Interviewer: The target is a RidA family protein from Nocardia cyriacigeorgica: MQLTPRPRRQPDRVPGIGRNARLMEHQSEHATILGGWTGGRSSGWCDGRHVSVGPDTVRAMVSTSHNPAGAQPPAPGFAHATAAKGSTIIHLSGQVGVDESGVVADGLAAQTAQALINLGKALEAAGGTAADLVSVRFYVVDWDPSKFAELGAGGAAAREHYAFPETAVTLVGVAALFTPEHLIEVEGVAVVA

The starting design is a 63-residue minibinder: MKFRQINKDGYIYFYLKDDDGNQELVAKFPDKKGIPLDYEIDVEDDDPFFNFMLHMIMQMQNQ

Computed backbone of the complex, before any changes:
């Protein structure tokens, strides 16, 4: 799929607000339910499956709830928290922008794409799918705002291979990664139902 | 739609462009590196990673 296809019917992305309504609509169902603290659903193992019941229904669910607070909410692209029920927790080691032939991709955009593709491959090898990802952490060498478009380009390219959901996200700058040629490393956690 | 980053004249400018070609500045930051750049990508409005980045840019601008 090319990045400029049709439409998801993207509305207008005026920074400003109106467009956020469309994105927030997609997410606001979750945010409305759960800005609140669900407090570790009662640890009763199997109980959560009975769902819902009584007054505690809302805490069972919503794994991608969002901050509705954003005030005039910008369109978030991440969850402040994710919560998931599942049988298996998959921890994904940090992935770097190296292909299976050992070639380091050229530049931050290409390395971002390759690292995210490698994250998807590792997730599949562990028995998950891209939709199972619940958190991701980015480590970027010498991070500064001038690098946003390169990260965005890498993410868009990787999306042709793996469409990760909205997750909890951290991005931090680092002085160096294990090998000097690496500009970004990405780790994640997934939960399989 | 498109996301555009321009580094020039000591600043980094971020724009969103709609399909009609209308372009709006969403953020502006000082550019300490000073390396010129004009970079544009096609993005989808339901891409969580792009939306995360856009959210962060806009939060930084509002501080």
């Amino acid at each position: 799929m090319q990045l400029t296809p049709r439409p998801r019917r993207q509305p207008d992305r005026v920074p400003g607000i109106g467009r956020n309504a469309r994105l927030m609509e997609h997410q606001s169902e979750h945010a409305t339910i759960l800005g609140g603290w669900t407090g570790g659903r009662s640890s009763g193992w199997c109980d959560g499956r009975h769902v819902s019941v009584g007054p505690d229904t809302v805490r069972a669910m919503v794994s991608t709830s969002h901050n509705p607070a954003g005030a005039q909410p910008p369109a978030p692209g991440f969850a402040h928290a994710t919560a998931a029920k599942g049988s298996t927790i998959i921890h994904l080691s940090g992935q770097v922008g190296v292909d299976e032939s050992g070639v380091v991709a050229d530049g931050l955009a290409a390395q971002t794409a390759q690292a995210l593709i490698n994250l998807g491959k590792a997730l599949e090898a562990a028995g998950g799918t891209a939709a199972d990802l619940v958190s991701v952490r980015f480590y970027v060498v010498d991070w500064d705002p001038s690098k946003f478009a390169e990260l965005g380009a890498g993410g868009a390219a990787a999306r042709e291979h793996y469409a990760f959901p909205e997750t909890a996200v951290t991005l931090v700058g680092v002085a160096a990664l294990f090998t000097p040629e690496h500009l970004i490393e990405v780790e994640g956690v997934a939960v399989v139902a | 739609m498109k996301f555009r980053q321009i580094n020039k004249d000591g600043y980094i400018y971020f724009y969103l462009k709609d399909d009609d070609g209308n372009q709006e500045l969403v953020a502006k930051f000082p550019d300490k590196k000073g390396i010129p750049l004009d970079y544009e990508i096609d993005v989808e409005d339901d891409d969580p990673f792009f939306n995360f980045m856009l959210h962060m840019i806009m939060q930084m601008q509002n501080q």

Where do they meet?

Designer: The binder's helix and sheet cover a largely hydrophobic helical stretch of the target, from Pro145 to Arg159, along with nearby strands and the loop around Phe78. All structures and outcomes here are computed predictions, untested by experiment. Each step mutates the parent, the best design so far, and only improvements are carried forward.

Interviewer: Are Q5T and I41K likely to hurt the interaction?

Designer: Yes, badly, with no reliable pose predicted. In the parent's sheet, Gln5 hydrogen-bonds to the backbone of target Ser146 and Ala149, while Ile41 rests on target Gly152 and Ala153. Threonine may be too short, and lysine may bury a charge.

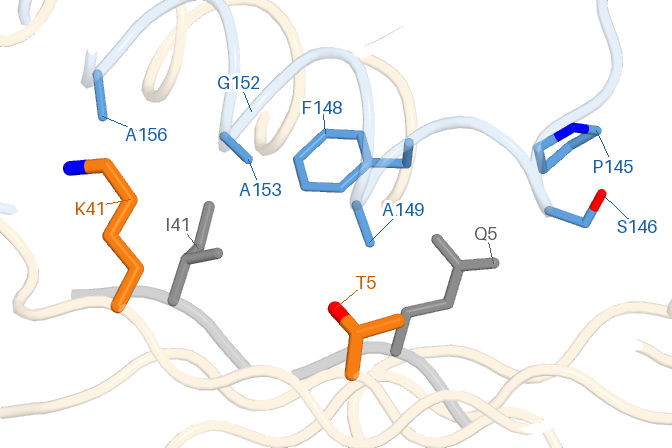
Q5T and I41K near target Ser146, Ala149 and Gly152, with old side chains gray, new ones orange and target residues blue. Throughout, dashed lines are the polar contacts of just the one model drawn; some don't hold up in repeat predictions, and the text doesn't count them.

Interviewer: Do D31F and H55Y strengthen the binder's hold?

Designer: Yes, predicted binding improves, making this the parent. Loop residue 31 had no stable contact, but as phenylalanine it lies against target Asp144 and Ser146, plausibly helped by shedding a negative charge near Asp144. On the helix, Tyr55 keeps histidine's contact with target Phe78 but loses Pro74 and Ala75.

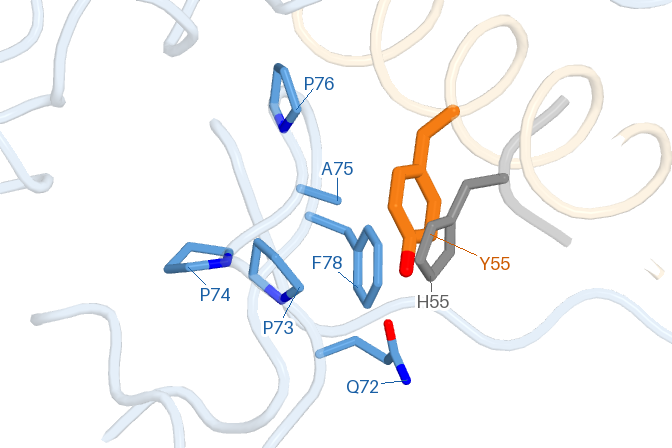
H55Y beside target Pro74, Ala75 and Phe78.

Interviewer: What's your verdict on F14Y and E24W?

Designer: Neither help nor hindrance, the prediction says. In the sheet, Tyr14 still meets target Phe148 and adds a hydrogen bond to Pro145's backbone, while Trp24 reaches target Thr4. Extra contacts need not bring a gain.

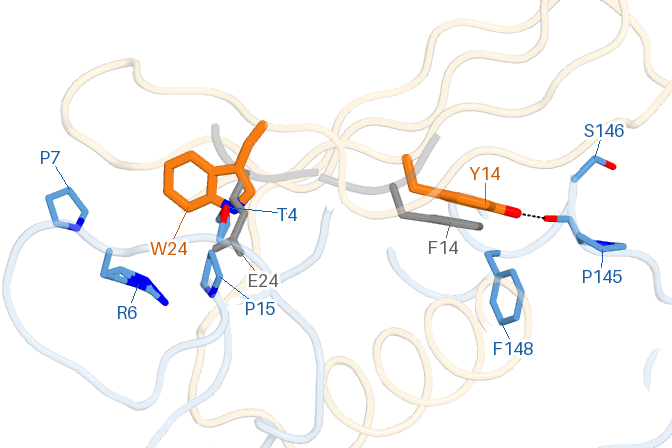
F14Y and E24W with target Thr4, Pro145 and Phe148.

Interviewer: Might N22K and P36D hurt?

Designer: No, predicted binding stays about the same. Neither strand position 22 nor loop position 36 holds the target before or after, so the new charges probably face solvent.

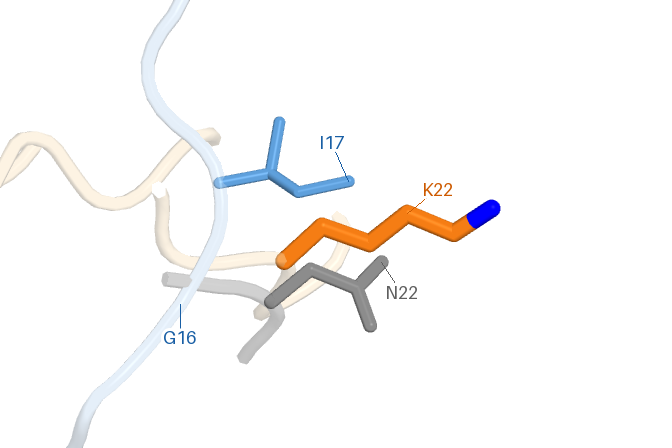
N22K near target Gly16 and Ile17, with the old binder laid onto the new pose.

Interviewer: Do V26I and M58Q tighten the hold?

Designer: No, it is expected to stay roughly where it was. Strand position 26 remains off the interface, and helix position 58 only trades grazing target Ile33 for grazing Leu34.

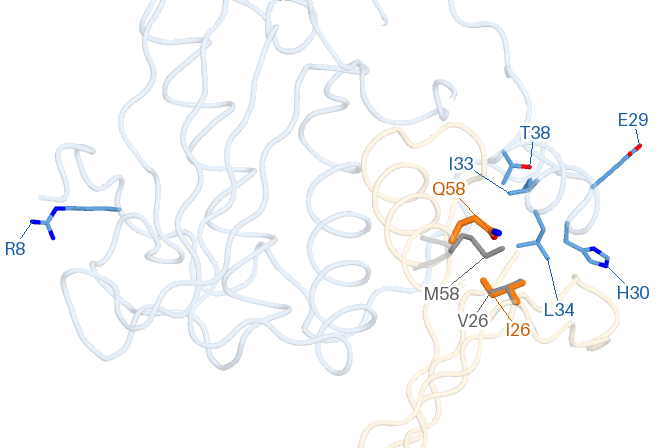
V26I and M58Q with target Ile33 and Leu34.

Interviewer: Are Y13M and L37N a help or a hindrance?

Designer: A large predicted help, and both join the parent. Neither new strand residue has a lasting target contact, and Leu37 only brushed target Ser146. The pose shifts, and binder Lys33 regains a salt bridge it had at the start, with target Asp144. The benefit may therefore be indirect.

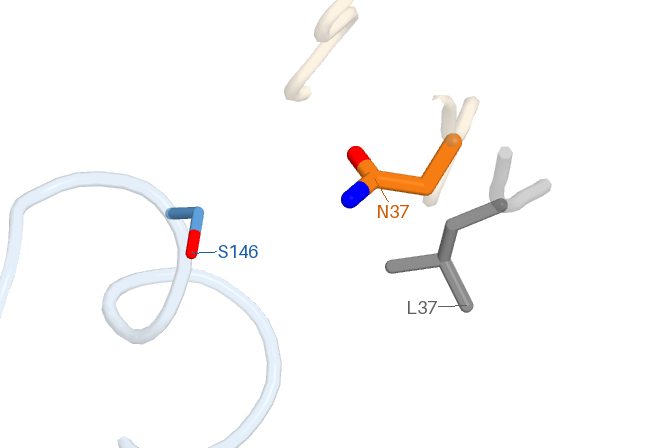
L37N near target Ser146.

Interviewer: Would F14W and L16E harm the interaction?

Designer: Yes, the predicted loss is large. The bulkier Trp14 keeps target Phe148 but trades Pro145 for Ala149, while binder Phe3 loses Ala149 and Lys33 loses its salt bridge. Glu16 makes no target contact, though a charge replacing a strand leucine could unsettle the fold.

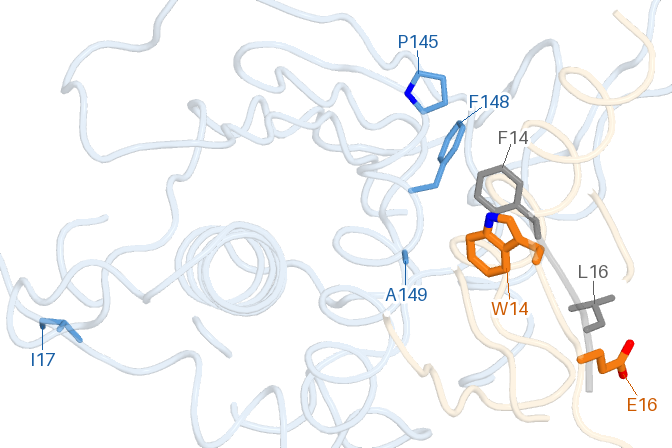
F14W and L16E with target Pro145, Phe148 and Ala149.

Interviewer: Do F29L and Y39I strengthen binding?

Designer: Yes, in the prediction, so this becomes the parent. Both sit in strands. Leu29 gives up phenylalanine's contact with target Pro145, while Ile39 stays on Ala149, now joined by binder Ile41. Smaller side chains may let the sheet settle closer.

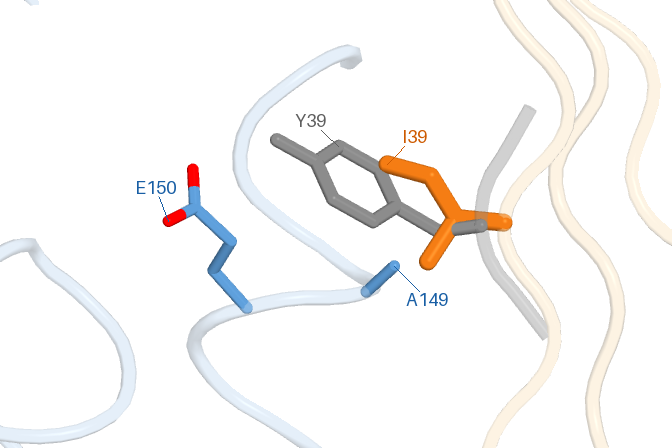
Y39I beside target Ala149 and Glu150.

Interviewer: How do you judge Y55M with Q61F?

Designer: A major hindrance to predicted binding. Met55 keeps target Ala75 and Phe78 but loses Pro76, which Tyr55 reaches in this parent. A flat ring may suit that proline-rich loop better. Further along the helix, position 61 stays off the target.

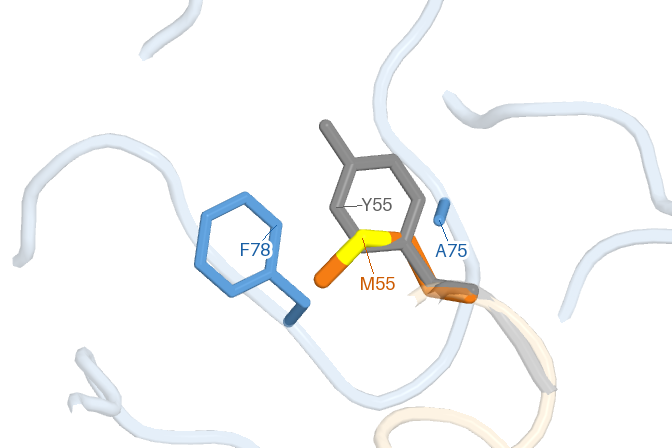
Y55M near target Ala75 and Phe78, with the old binder laid onto the new pose.

Interviewer: Are Q5L and D18E likely to hurt?

Designer: Yes, severely, and no dependable pose is predicted. Leucine's side chain cannot make Gln5's hydrogen bonds to the target backbone, while Asp18 had no contact to lose. Like threonine's result, this suggests glutamine matters, though neither substitution comes alone.

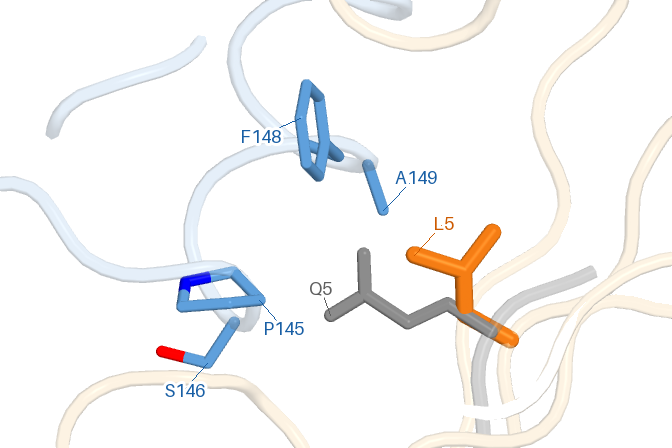
Q5L near target Ser146 and Ala149, with the variant laid onto the parent's pose.

Interviewer: Do I39Y and Y55M improve the grip?

Designer: No, modelled binding gets weaker. Tyr39 still touches target Ala149, but binder Ile41 no longer does, and Met55 again misses target Pro76. Either could contribute.

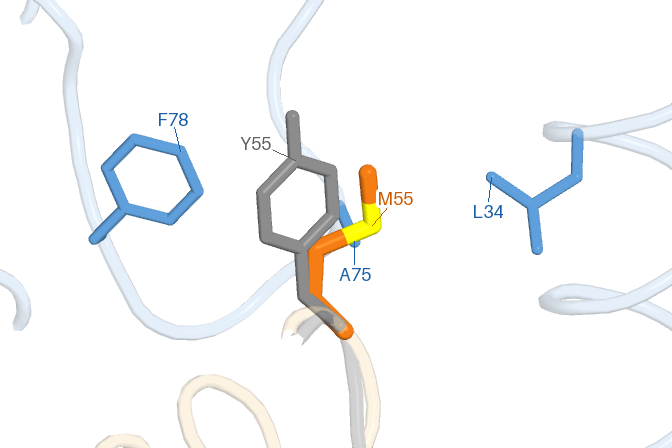
Y55M near target Ala75 and Phe78, with the old binder laid onto the new pose.

Interviewer: And your verdict on M1R and D45A?

Designer: A predicted hindrance. Neither the first residue nor loop position 45 engages the target, yet binder Phe3 slips off target Phe148, and binder Met56 off target Leu171. The contacts don't reveal why.

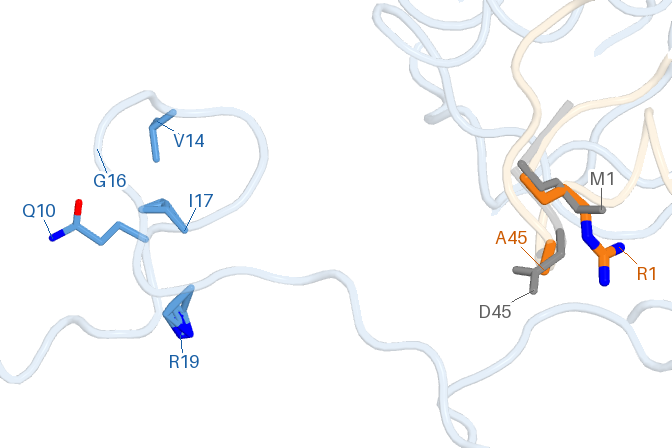
M1R and D45A with target Gln10, Ile17 and Arg19.

Interviewer: Could K2M and D19Q damage the interaction?

Designer: Yes, greatly, as the prediction finds no trustworthy pose. Lys2 in the first strand and Asp19 in a loop both lacked stable target contacts, so the interface offers no explanation.

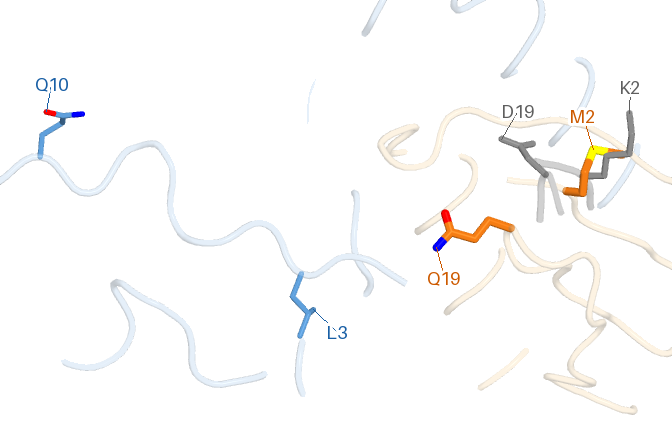
K2M and D19Q with target Leu3 and Gln10.

Interviewer: Do P48W and N51Y make the binder hold tighter?

Designer: No, predicted binding is far weaker. At the helix's start, Trp48 keeps proline's contacts and adds target Gly36, Trp37 and Pro76, while position 51 stays on Pro76. But binder Glu44 and Asp47 lose their salt bridges to target Arg159, perhaps displaced by the added bulk.

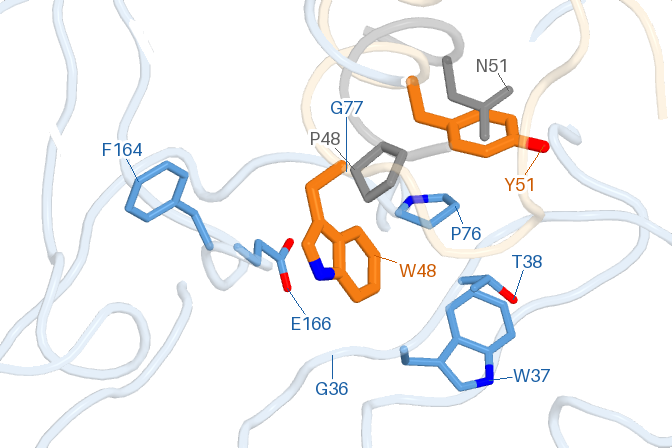
P48W and N51Y with target Trp37, Pro76 and Glu166.

Interviewer: Help, hindrance or neither for F14W with D45E?

Designer: A hindrance, as modelled. Trp14 again swaps target Pro145 for Ala149, and binder Phe3 loses target Phe148. Glu45 stays off the interface. With tyrosine apparently tolerated, tryptophan may be too large here.

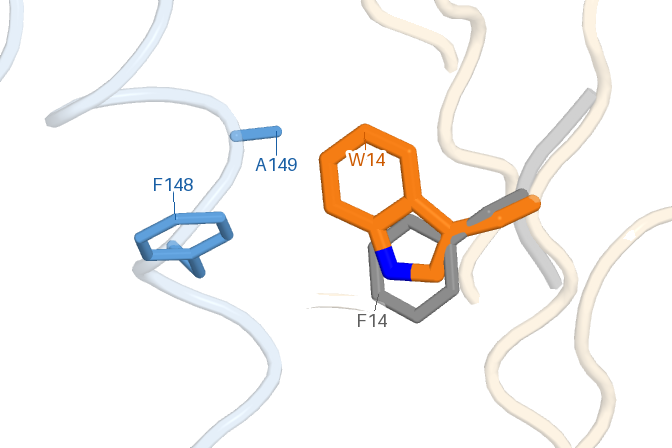
F14W near target Phe148 and Ala149, with the old binder laid onto the new pose.

Interviewer: Will F31I and I57L hurt?

Designer: Yes, a steep drop is predicted. The parent's Phe31 covers target Asp144, Pro145 and Ser146, whereas Ile31 holds none of them, and Lys33's salt bridge disappears. Helix position 57 keeps target Phe148, so the missing ring is the likelier cause.

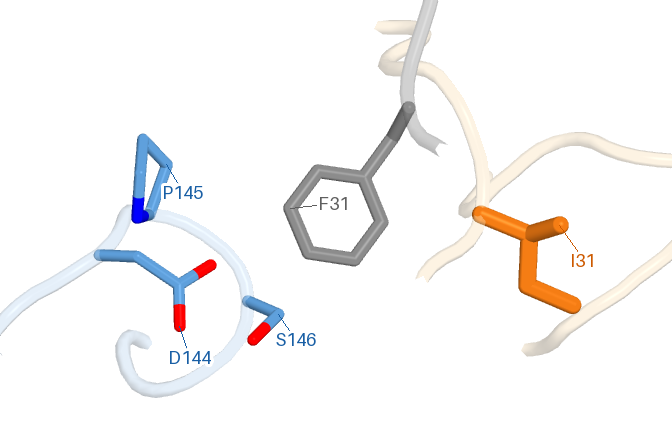
F31I beside target Asp144, Pro145 and Ser146.

Interviewer: Do I12M and M53I strengthen the hold?

Designer: No, it is predicted to weaken sharply. Strand position 12 keeps its contacts, but on the helix Ile53 retains only target Phe148, losing Leu151 and Gly152. The branched side chain probably lacks methionine's reach. Salt bridges from binder Lys33 and Glu44 also break.

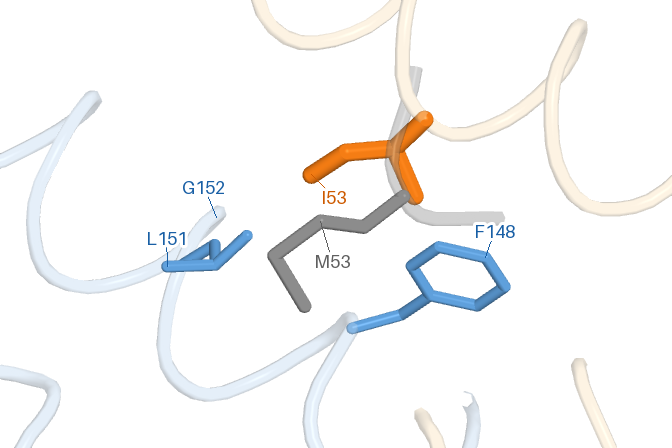
M53I beside target Phe148, Leu151 and Gly152.

Interviewer: What do you make of M1K and P30K?

Designer: A serious hindrance in the prediction. Neither strand position binds the target directly, but binder Phe3, Phe14 and Ile41 each lose a contact. Removing proline might reshape the backbone beside Phe31, though that is conjecture.

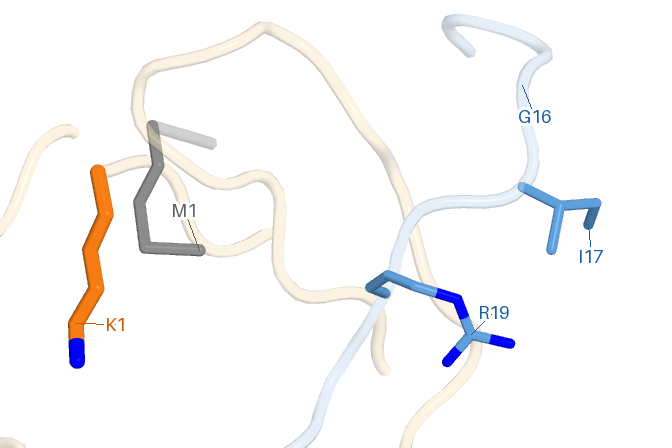
M1K near target Gly16, Ile17 and Arg19.

Interviewer: Which design is best overall?

Designer: The one carrying Y13M, F29L, D31F, L37N, Y39I and H55Y, predicted to bind far better than the start, with a confidently modelled interface: MKFRQINKDGYIMFYLKDDDGNQELVAKLPFKKGIPNDIEIDVEDDDPFFNFMLYMIMQMQNQ

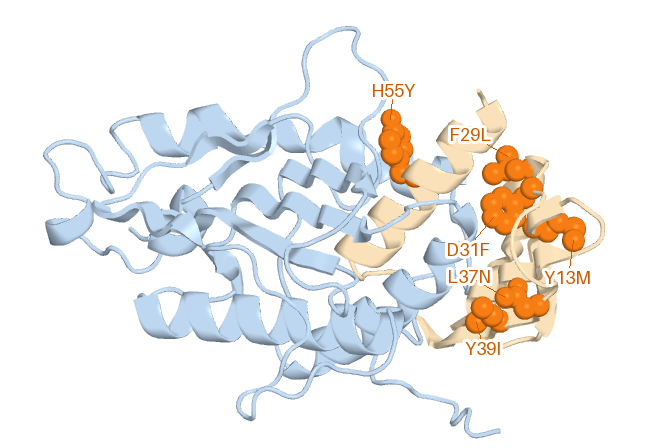
The final complex, with the target pale blue, the binder pale orange and side chains that differ from the start as orange spheres.

Interviewer: So what does this target want from a binder?

Designer: The predictions favor a close hydrophobic fit. Binder Phe3, Phe14, Met53, Met56, Ile57 and Met60 surround target Phe148, while Phe49 and Phe52 cover the target's strands. Compact isoleucines at binder positions 39 and 41 suit target Ala149. Aromatic rings at binder positions 31 and 55 suit the target's Pro145 and Pro76 regions, respectively.

Polar anchors complete the fit: binder Gln5 on the target backbone, binder Lys33 opposite target Asp144, and binder Glu44, Asp46 and Asp47 around target Arg159.

Since mutations come in pairs, individual blame is uncertain. Still, the predictions argue against tryptophan at 14 or 48, charge at 41, isoleucine at 31 or 53, and replacing Gln5 or Tyr55, and against assuming that residues outside the interface are free to change.